# Side-Chain Preferences of a Minibinder for a Geminicoccus Response Regulator

The target was a response regulator from Geminicoccus, or possibly one domain of it. The binding site lay on a helix near its N-terminus and a neighbouring loop from later in the chain. The binder was a three-helix miniprotein of 65 residues.

Target sequence: MVILVAEDDGLTALAIEMALRTDGHEVLGPTGLVEEALQLAQSRTPDLALVDLELADGGDGIQIARQLHRRYEIPLLFTSASAERARAHVDVAIGLLRKPYDPQLVPRVIAFLSRLAHGELVAAVPRPLELFDPPRGVAALA

Starting binder sequence: PSAVLEFIFEVARAAQGASRATKIPLLRALAKFALSQGDYDIYRRTRRILEREERKEERAERRRQ

Modelled complex:
């Protein structure tokens, strides 16, 4: 997959990027800036965006998420320390990875979402994933 | 995974929710280990992250004065 990573913590971003690339994904970013995220998505449409809702230093994870959804209908997966903050925006996202989570598990979450999108029988939602109901945009991963 | 990749994941798990003062020594350890393993790409990337965190810590200390 081509995966846009909206994350401004350099160490978290490095770990996510290495986990995804090791599993054969292409990574756009990482970035914490709205304008750069939109430019990357325009230049190469991602299959999925992983969006941290707690961006620092003037970043706005909700703004990135809503612009990606509005302009490109890109499937979104949130990361957040606050489930309530993430659940206020279920209308644009598949689900949530609640912090703290192990970045090494991100490819497993993505593999699960791909299987779900292809209509495969799945037994359990893997940690650390919380699926929204409905998981908005998951069908686009098929 | 390589020993460097395993250390990246270990350091990232340890640093989640941590203060910048806690992250800086972890980043230094990762840079030193990457260099010792000949992973110059991870070394350079970790150095850039470390330098950014150090600048942020300096700004934060000035604001507290």
């Amino acid at each position: 997959m081509v995966i846009l990573v909206a994350e401004d913590d350099g160490l978290t971003a490095l770990a996510i990027e290495m986990a995804l690339r090791t599993d054969g994904h292409e990574v756009l970013g990482p970035t914490g800036l709205v304008e750069e995220a939109l430019q990357l998505a325009q230049s190469r449409t991602p299959d999925l965006a992983l969006v941290d809702l707690e961006l620092a230093d003037g970043g706005d994870g909700i703004q990135i998420a809503r612009q990606l959804h509005r302009r490109y209908e890109i499937p979104l997966l949130f990361t957040s320390a606050s489930a309530e903050r993430a659940r206020a925006h279920v209308d644009v996202a598949i689900g949530l990875l609640r912090k703290p989570y192990d970045p090494q598990l991100v490819p497993r979450v993505i593999a699960f979402l791909s299987r779900l999108a292809h209509g495969e029988l799945v037994a359990a939602v893997p940690r650390p994933l919380e699926l929204f109901d409905p998981p908005r945009g998951v069908a686009a991963l098929a | 995974p390589s020993a460097v990749l395993e250390f990246i994941f270990e350091v990232a798990r340890a640093a989640q929710g941590a203060s910048r003062a806690t992250k800086i020594p972890l980043l230094r350890a990762l840079a030193k280990f990457a260099l010792s393993q000949g992973d110059y790409d991870i070394y350079r990337r970790t150095r850039r992250i470390l330098e950014r965190e150090e600048r942020k810590e300096e700004r934060a200390e000035r604001r507290r004065q």

On the target, the helix presented G10, L11, L14, A15, M18 and A19, a largely nonpolar surface flanked by the acidic D9 and E17. The second segment ran from K99 to Q104. Each mutant carried one edit to the binder and was compared with the baseline, the best design up to that point. All structures and binding changes came from a prediction model's assessment of each interface, not from measurement.

## 1. I42→Y

Binder I42, in helix 3, only grazed the target's L14 and M18. With tyrosine there, predicted affinity decreased, and the edit was dropped. The ring did rest against target M18, so the contacts did not explain the loss. A large aromatic group may have been awkward at this edge of the interface.

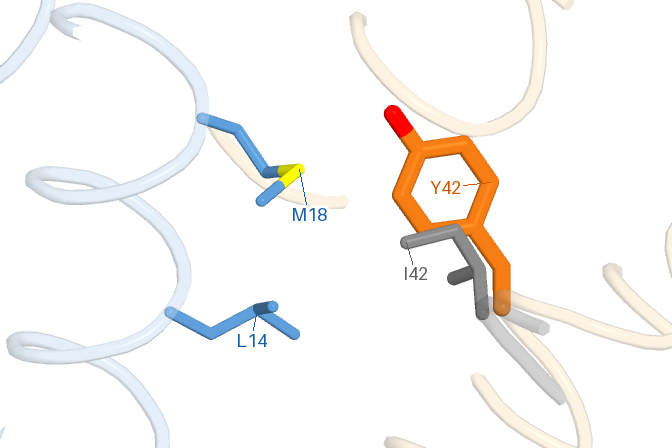
The I42→Y edit beside target L14 and M18, with the old side chain in gray, the new one in orange and target residues in blue. Throughout, dashed lines are the polar contacts of just the one model drawn; some don't hold up in repeat predictions, and the text doesn't count them.

## 2. K23→L

Binder K23, in helix 2, formed a salt bridge with target D9. The leucine mutant was predicted to bind far more weakly, and lysine stayed. Leucine merely brushed target L11, and although binder F9 gained contact with target M18, nothing replaced the charge pair. The aspartate probably needed a positive partner.

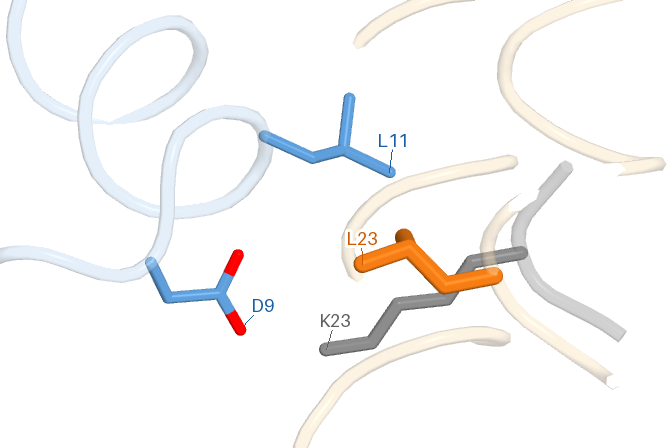
The K23→L edit with target D9 and L11.

## 3. I49→Q

Binder I49, in helix 3, lay against the target's G10 and L14. Glutamine was predicted to diminish binding sharply and was not kept. It still covered G10 but lost L14. Because glycine has no side chain, it leaves a flat patch beside the leucine, which a polar amide presumably filled poorly.

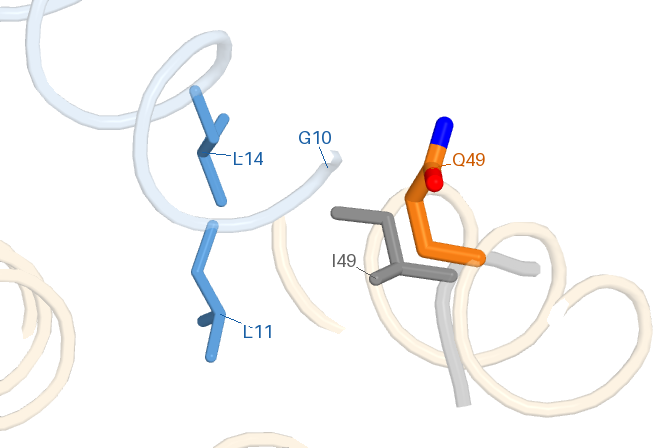
The I49→Q edit with target G10, L11 and L14.

## 4. E6→R

Binder E6, in helix 1, had no persistent contact with the target. Reversing its charge left predicted affinity essentially unchanged, and the baseline stood. Arginine found no stable partner either, suggesting that this position lay outside the working interface.

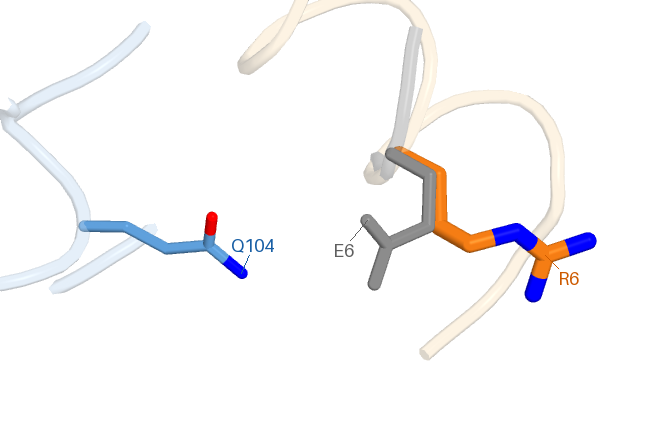
The E6→R edit with target Q104.

## 5. I8→V

Binder I8, in helix 1, packed against the target's L14 and A15. Valine was expected neither to help nor to hurt, and was not adopted. It preserved both contacts, while binder I42 settled against target M18 and binder R45 against target L14. A slightly smaller nonpolar residue apparently sufficed.

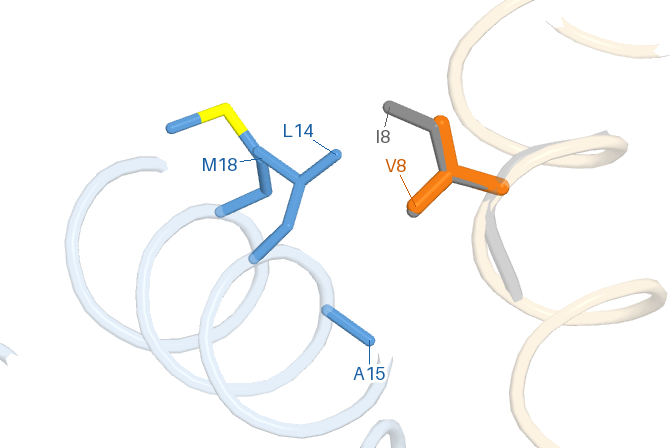
The I8→V edit with target L14, A15 and M18.

## 6. R13→Y

Binder R13, in helix 1, lay against target D102, formed a salt bridge with it and hydrogen-bonded to target Q104. The tyrosine mutant was predicted to bind more tightly and became the baseline.

Tyrosine gave up both polar interactions but spread across the target's P100, Y101, D102 and P103. Elsewhere, binder F9 and I42 gained contact with target M18, and binder A12 with target L11. Prolines offer good surfaces for aromatic rings, and this broad packing probably outweighed an exposed salt bridge. Binder E53 also no longer sat near the like charge of target D9, but that had occurred in less favorable mutants too.

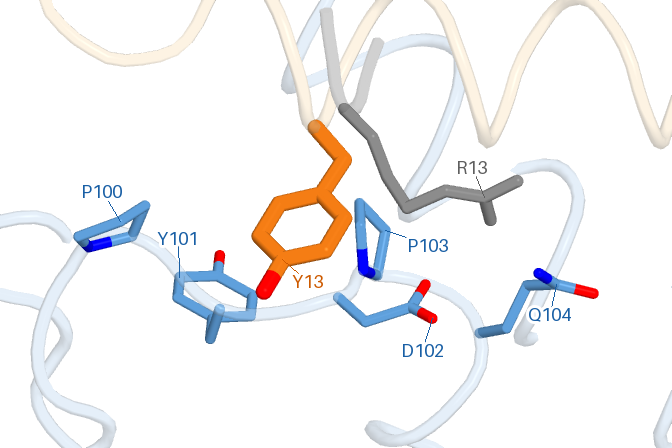
The R13→Y edit with target residues P100 to Q104.

## 7. F9→I

Binder F9, in helix 1, touched the target's A15, M18, A19 and Q104, bridging the two parts of the site. Isoleucine was expected to hurt binding and was set aside. It contacted target P103 and Q104 but lost the N-terminal helix, although binder L5 picked up target T22. The branched side chain seemed unable to span the gap as the ring had.

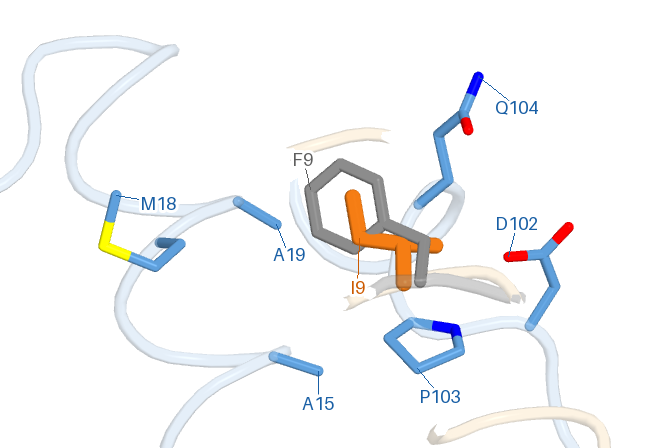
The F9→I edit with target A15, M18, A19 and D102 to Q104.

## 8. A12→L

Binder A12, in helix 1, sat against target L11. Predicted affinity decreased greatly with leucine, so alanine remained. Leucine reached the target's L11, T12, A15 and P103, and binder F9 also gained P103, but binder I8 lost target L14 and binder Y13 lost target P103. The added bulk probably crowded a tight space and disturbed its neighbours.

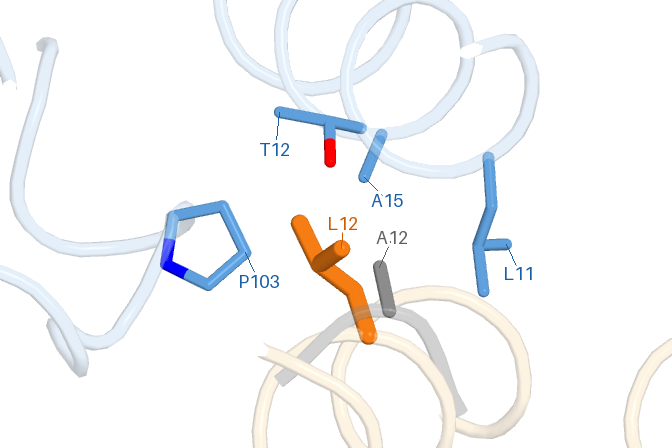
The A12→L edit with target L11, T12, A15 and P103.

## 9. Y13→E

Binder Y13 covered the target from P100 to P103. Glutamate was predicted to diminish binding, and the baseline was retained. It touched target Y101 and D102 but neither proline, and it put a negative charge beside the aspartate. Lost packing and repulsion probably both contributed, despite a new contact between binder Q16 and target Y101.

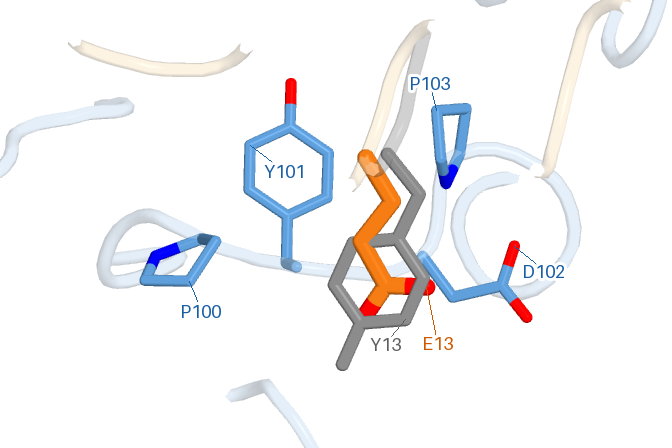
The Y13→E edit with target residues P100 to P103.

## 10. I49→M

Binder I49 still rested on the target's G10 and L14. The methionine mutant was predicted to bind more weakly and was discarded. Methionine kept both contacts, but binder Y13 lost target P103 and binder I42 lost target M18. Hydrophobicity alone was apparently insufficient, and the more rigid isoleucine may have seated the binder better.

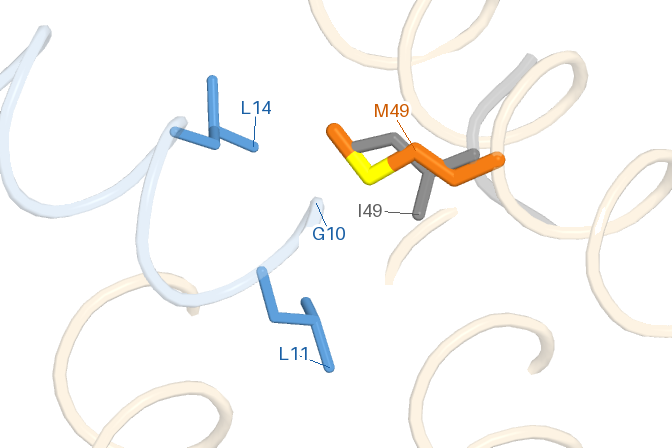
The I49→M edit with target G10, L11 and L14.

## 11. F9→A

The ring of binder F9 lay among the target's A15, M18, A19 and Q104. When it was cut back to alanine, predicted affinity decreased, and phenylalanine was kept. Only the contact with Q104 survived. As with isoleucine, leaving the N-terminal helix uncovered was the likely cost.

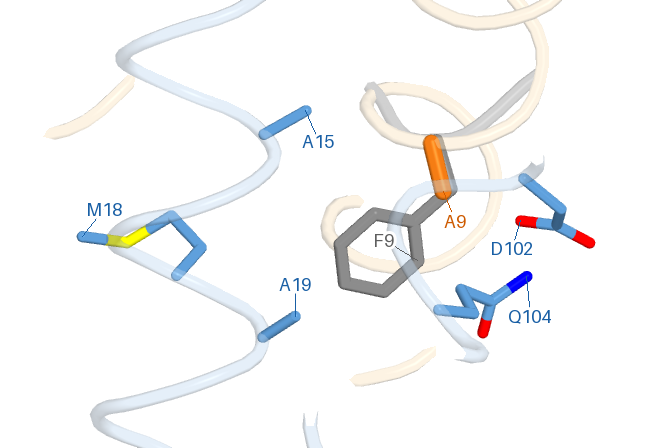
The F9→A edit with target A15, M18, A19, D102 and Q104.

## 12. I8→L

Binder I8 contacted the target's L14 and A15. Leucine was predicted to boost binding, and this mutant, which also carried Y13, became the baseline.

Leucine held both contacts and extended to target M18. Binder R45 gained packing on target L14, while binder Y13 lost target P103. Leucine branches farther from the backbone than isoleucine or valine and is more compatible with a helix, so both reach and local structure may have mattered. The R45 contact had also appeared with valine, without predicted benefit.

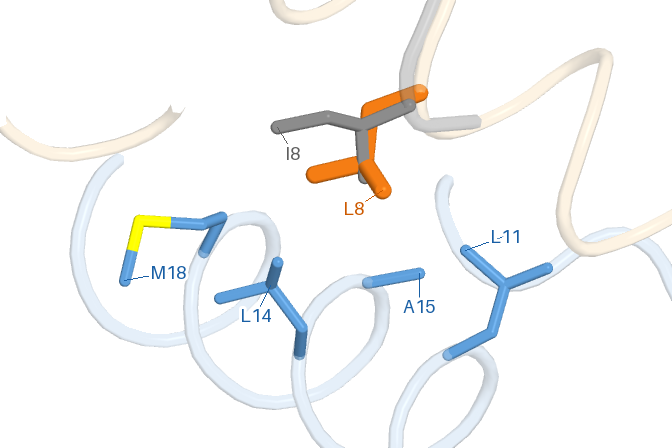
The I8→L edit with target L11, L14, A15 and M18.

## 13. A12→G

The methyl group of binder A12 touched target L11. Removing it made no appreciable difference to predicted binding, and alanine was retained. Glycine only skimmed the target's L11, T12, A15 and P103, while binder A15 gained target L11 and binder Q16 gained target T12. Taken with the leucine result, this suggested that smallness mattered more here than the methyl contact.

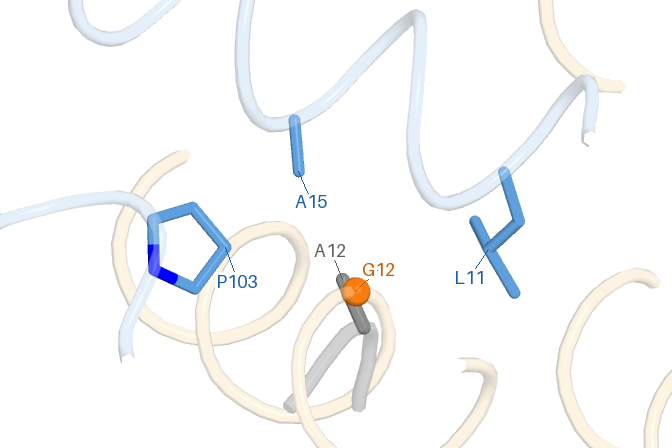
The A12→G edit with target L11, A15 and P103.

## 14. L5→E

Binder L5, early in helix 1, packed against target M18. Glutamate was expected to hurt binding and was not carried forward. It lost the methionine and made only glancing contact with target T22. A carboxylate was probably a poor cover for this nonpolar end of the site.

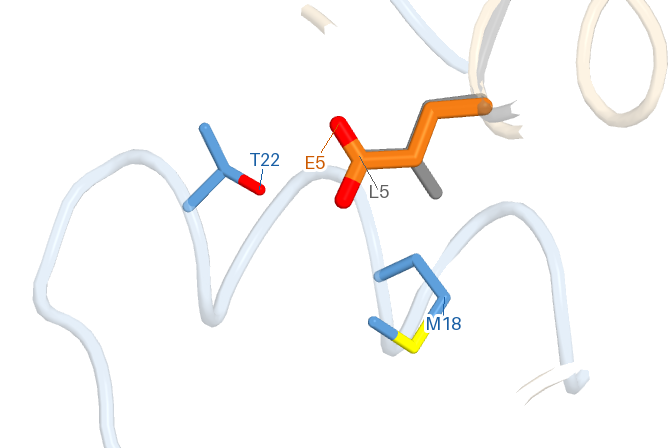
The L5→E edit with target M18 and T22.

## 15. I49→R

Binder I49 covered the target's G10 and L14. With arginine, predicted affinity decreased, and isoleucine stayed. Arginine kept G10 but left L14, packing on target P30 and hydrogen-bonding to its backbone. Binder K23, L26 and T46 gained packing on target D9, L11 and L14, respectively, without making up the difference. Glutamine, methionine and arginine are all longer and more flexible than isoleucine, so a compact nonpolar shape seemed to be preferred.

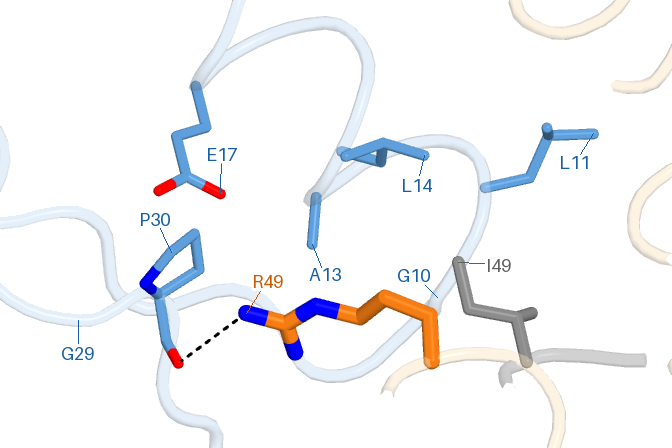
The I49→R edit with nearby target residues, including G10, L14 and P30.

## 16. Y13→R

Binder Y13 now lay along the target's P100, Y101 and D102. The arginine mutant was predicted to bind more weakly, and tyrosine remained. Arginine restored the salt bridge with D102 but touched neither P100 nor Y101. Binder F9 also lost target M18, and binder A12 lost target L11. This mirrored the earlier exchange and supported the inference that the ring helped seat helix 1.

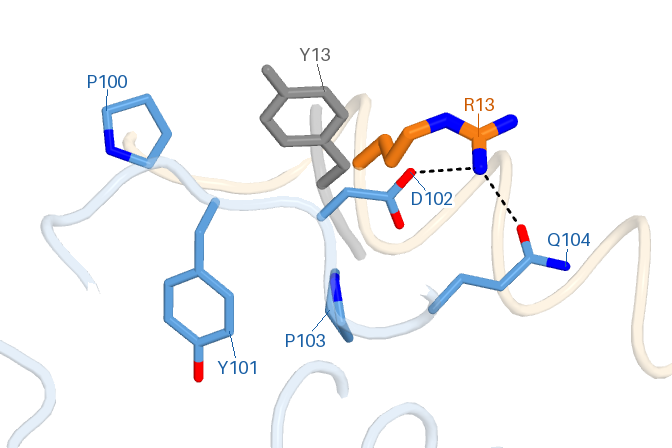
The Y13→R edit with target residues P100 to Q104.

## 17. R45→H

Binder R45, in helix 3, packed on target L14 and formed a salt bridge with target E17. Histidine was predicted to diminish binding and was not adopted. It hydrogen-bonded to E17 and touched target M18, while binder F9 and I42 both lost that methionine. Binder K23 gained packing on target D9 and L11, and binder L26 on L11. Shorter and mostly neutral, histidine probably could not replace arginine's combination of reach and charge.

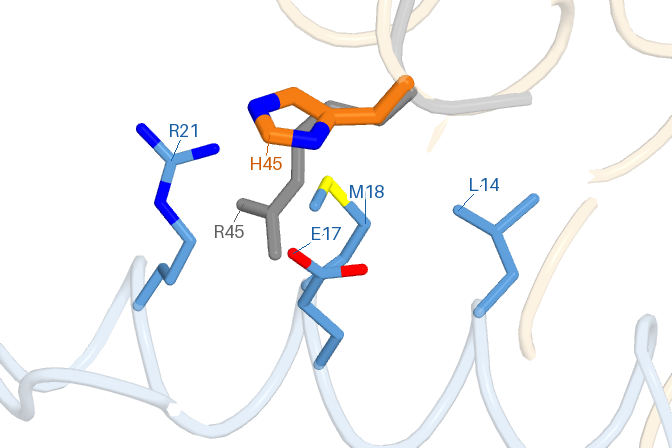
The R45→H edit with target L14, E17, M18 and R21, with the old binder superimposed on the new pose.

## 18. F9→Y

Binder F9 contacted the target's A15, M18, A19 and Q104. Tyrosine left predicted affinity about the same, and the baseline stood. It kept all these contacts and added a hydrogen bond to the backbone of target A19. The ring appeared to be what counted, with the new bond perhaps only repaying the cost of removing water from the hydroxyl.

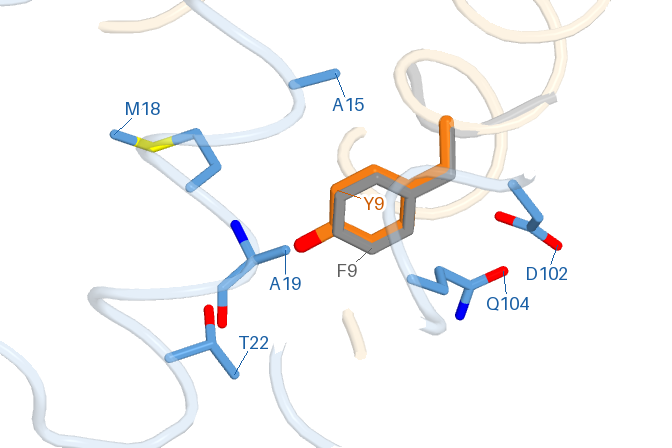
The F9→Y edit with target A15, M18, A19, T22, D102 and Q104.

## The best design and what the target favored

The best design carried I8→L + R13→Y. It was predicted to bind more tightly than the starting design, and its interface was modelled with confidence.

Final binder sequence: PSAVLEFLFEVAYAAQGASRATKIPLLRALAKFALSQGDYDIYRRTRRILEREERKEERAERRRQ

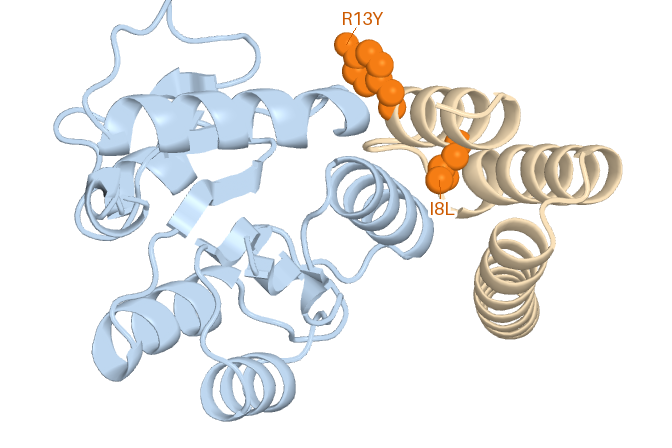
The final complex, with the target in pale blue, the binder in pale orange and the side chains that differ from the start as orange spheres.

The predictions favored nonpolar cover for the target's N-terminal helix. Binder L5 and L8 met target M18, with L8 also covering L14 and A15, and compact I49 suited target G10 and L14. Binder V11 and L27 packed on target L11 but were never varied. Aromatic rings were preferred at two binder positions: phenylalanine or tyrosine at 9, bridging the helix and target Q104, and tyrosine at 13, along the target's P100 loop beside binder Q16. At the margins, long positive side chains were favored, with binder K23 pairing with target D9 and binder R45 with target E17.

The predictions argued against bulk at binder position 12, where alanine or glycine fitted, and against tyrosine at 42. They also disfavored glutamate at 5 or 13, arginine at 13, and long flexible residues at 49. Extra contacts or hydrogen bonds did not reliably raise predicted affinity. The favored side chains were those that matched the local shape while preserving their neighbours' principal contacts.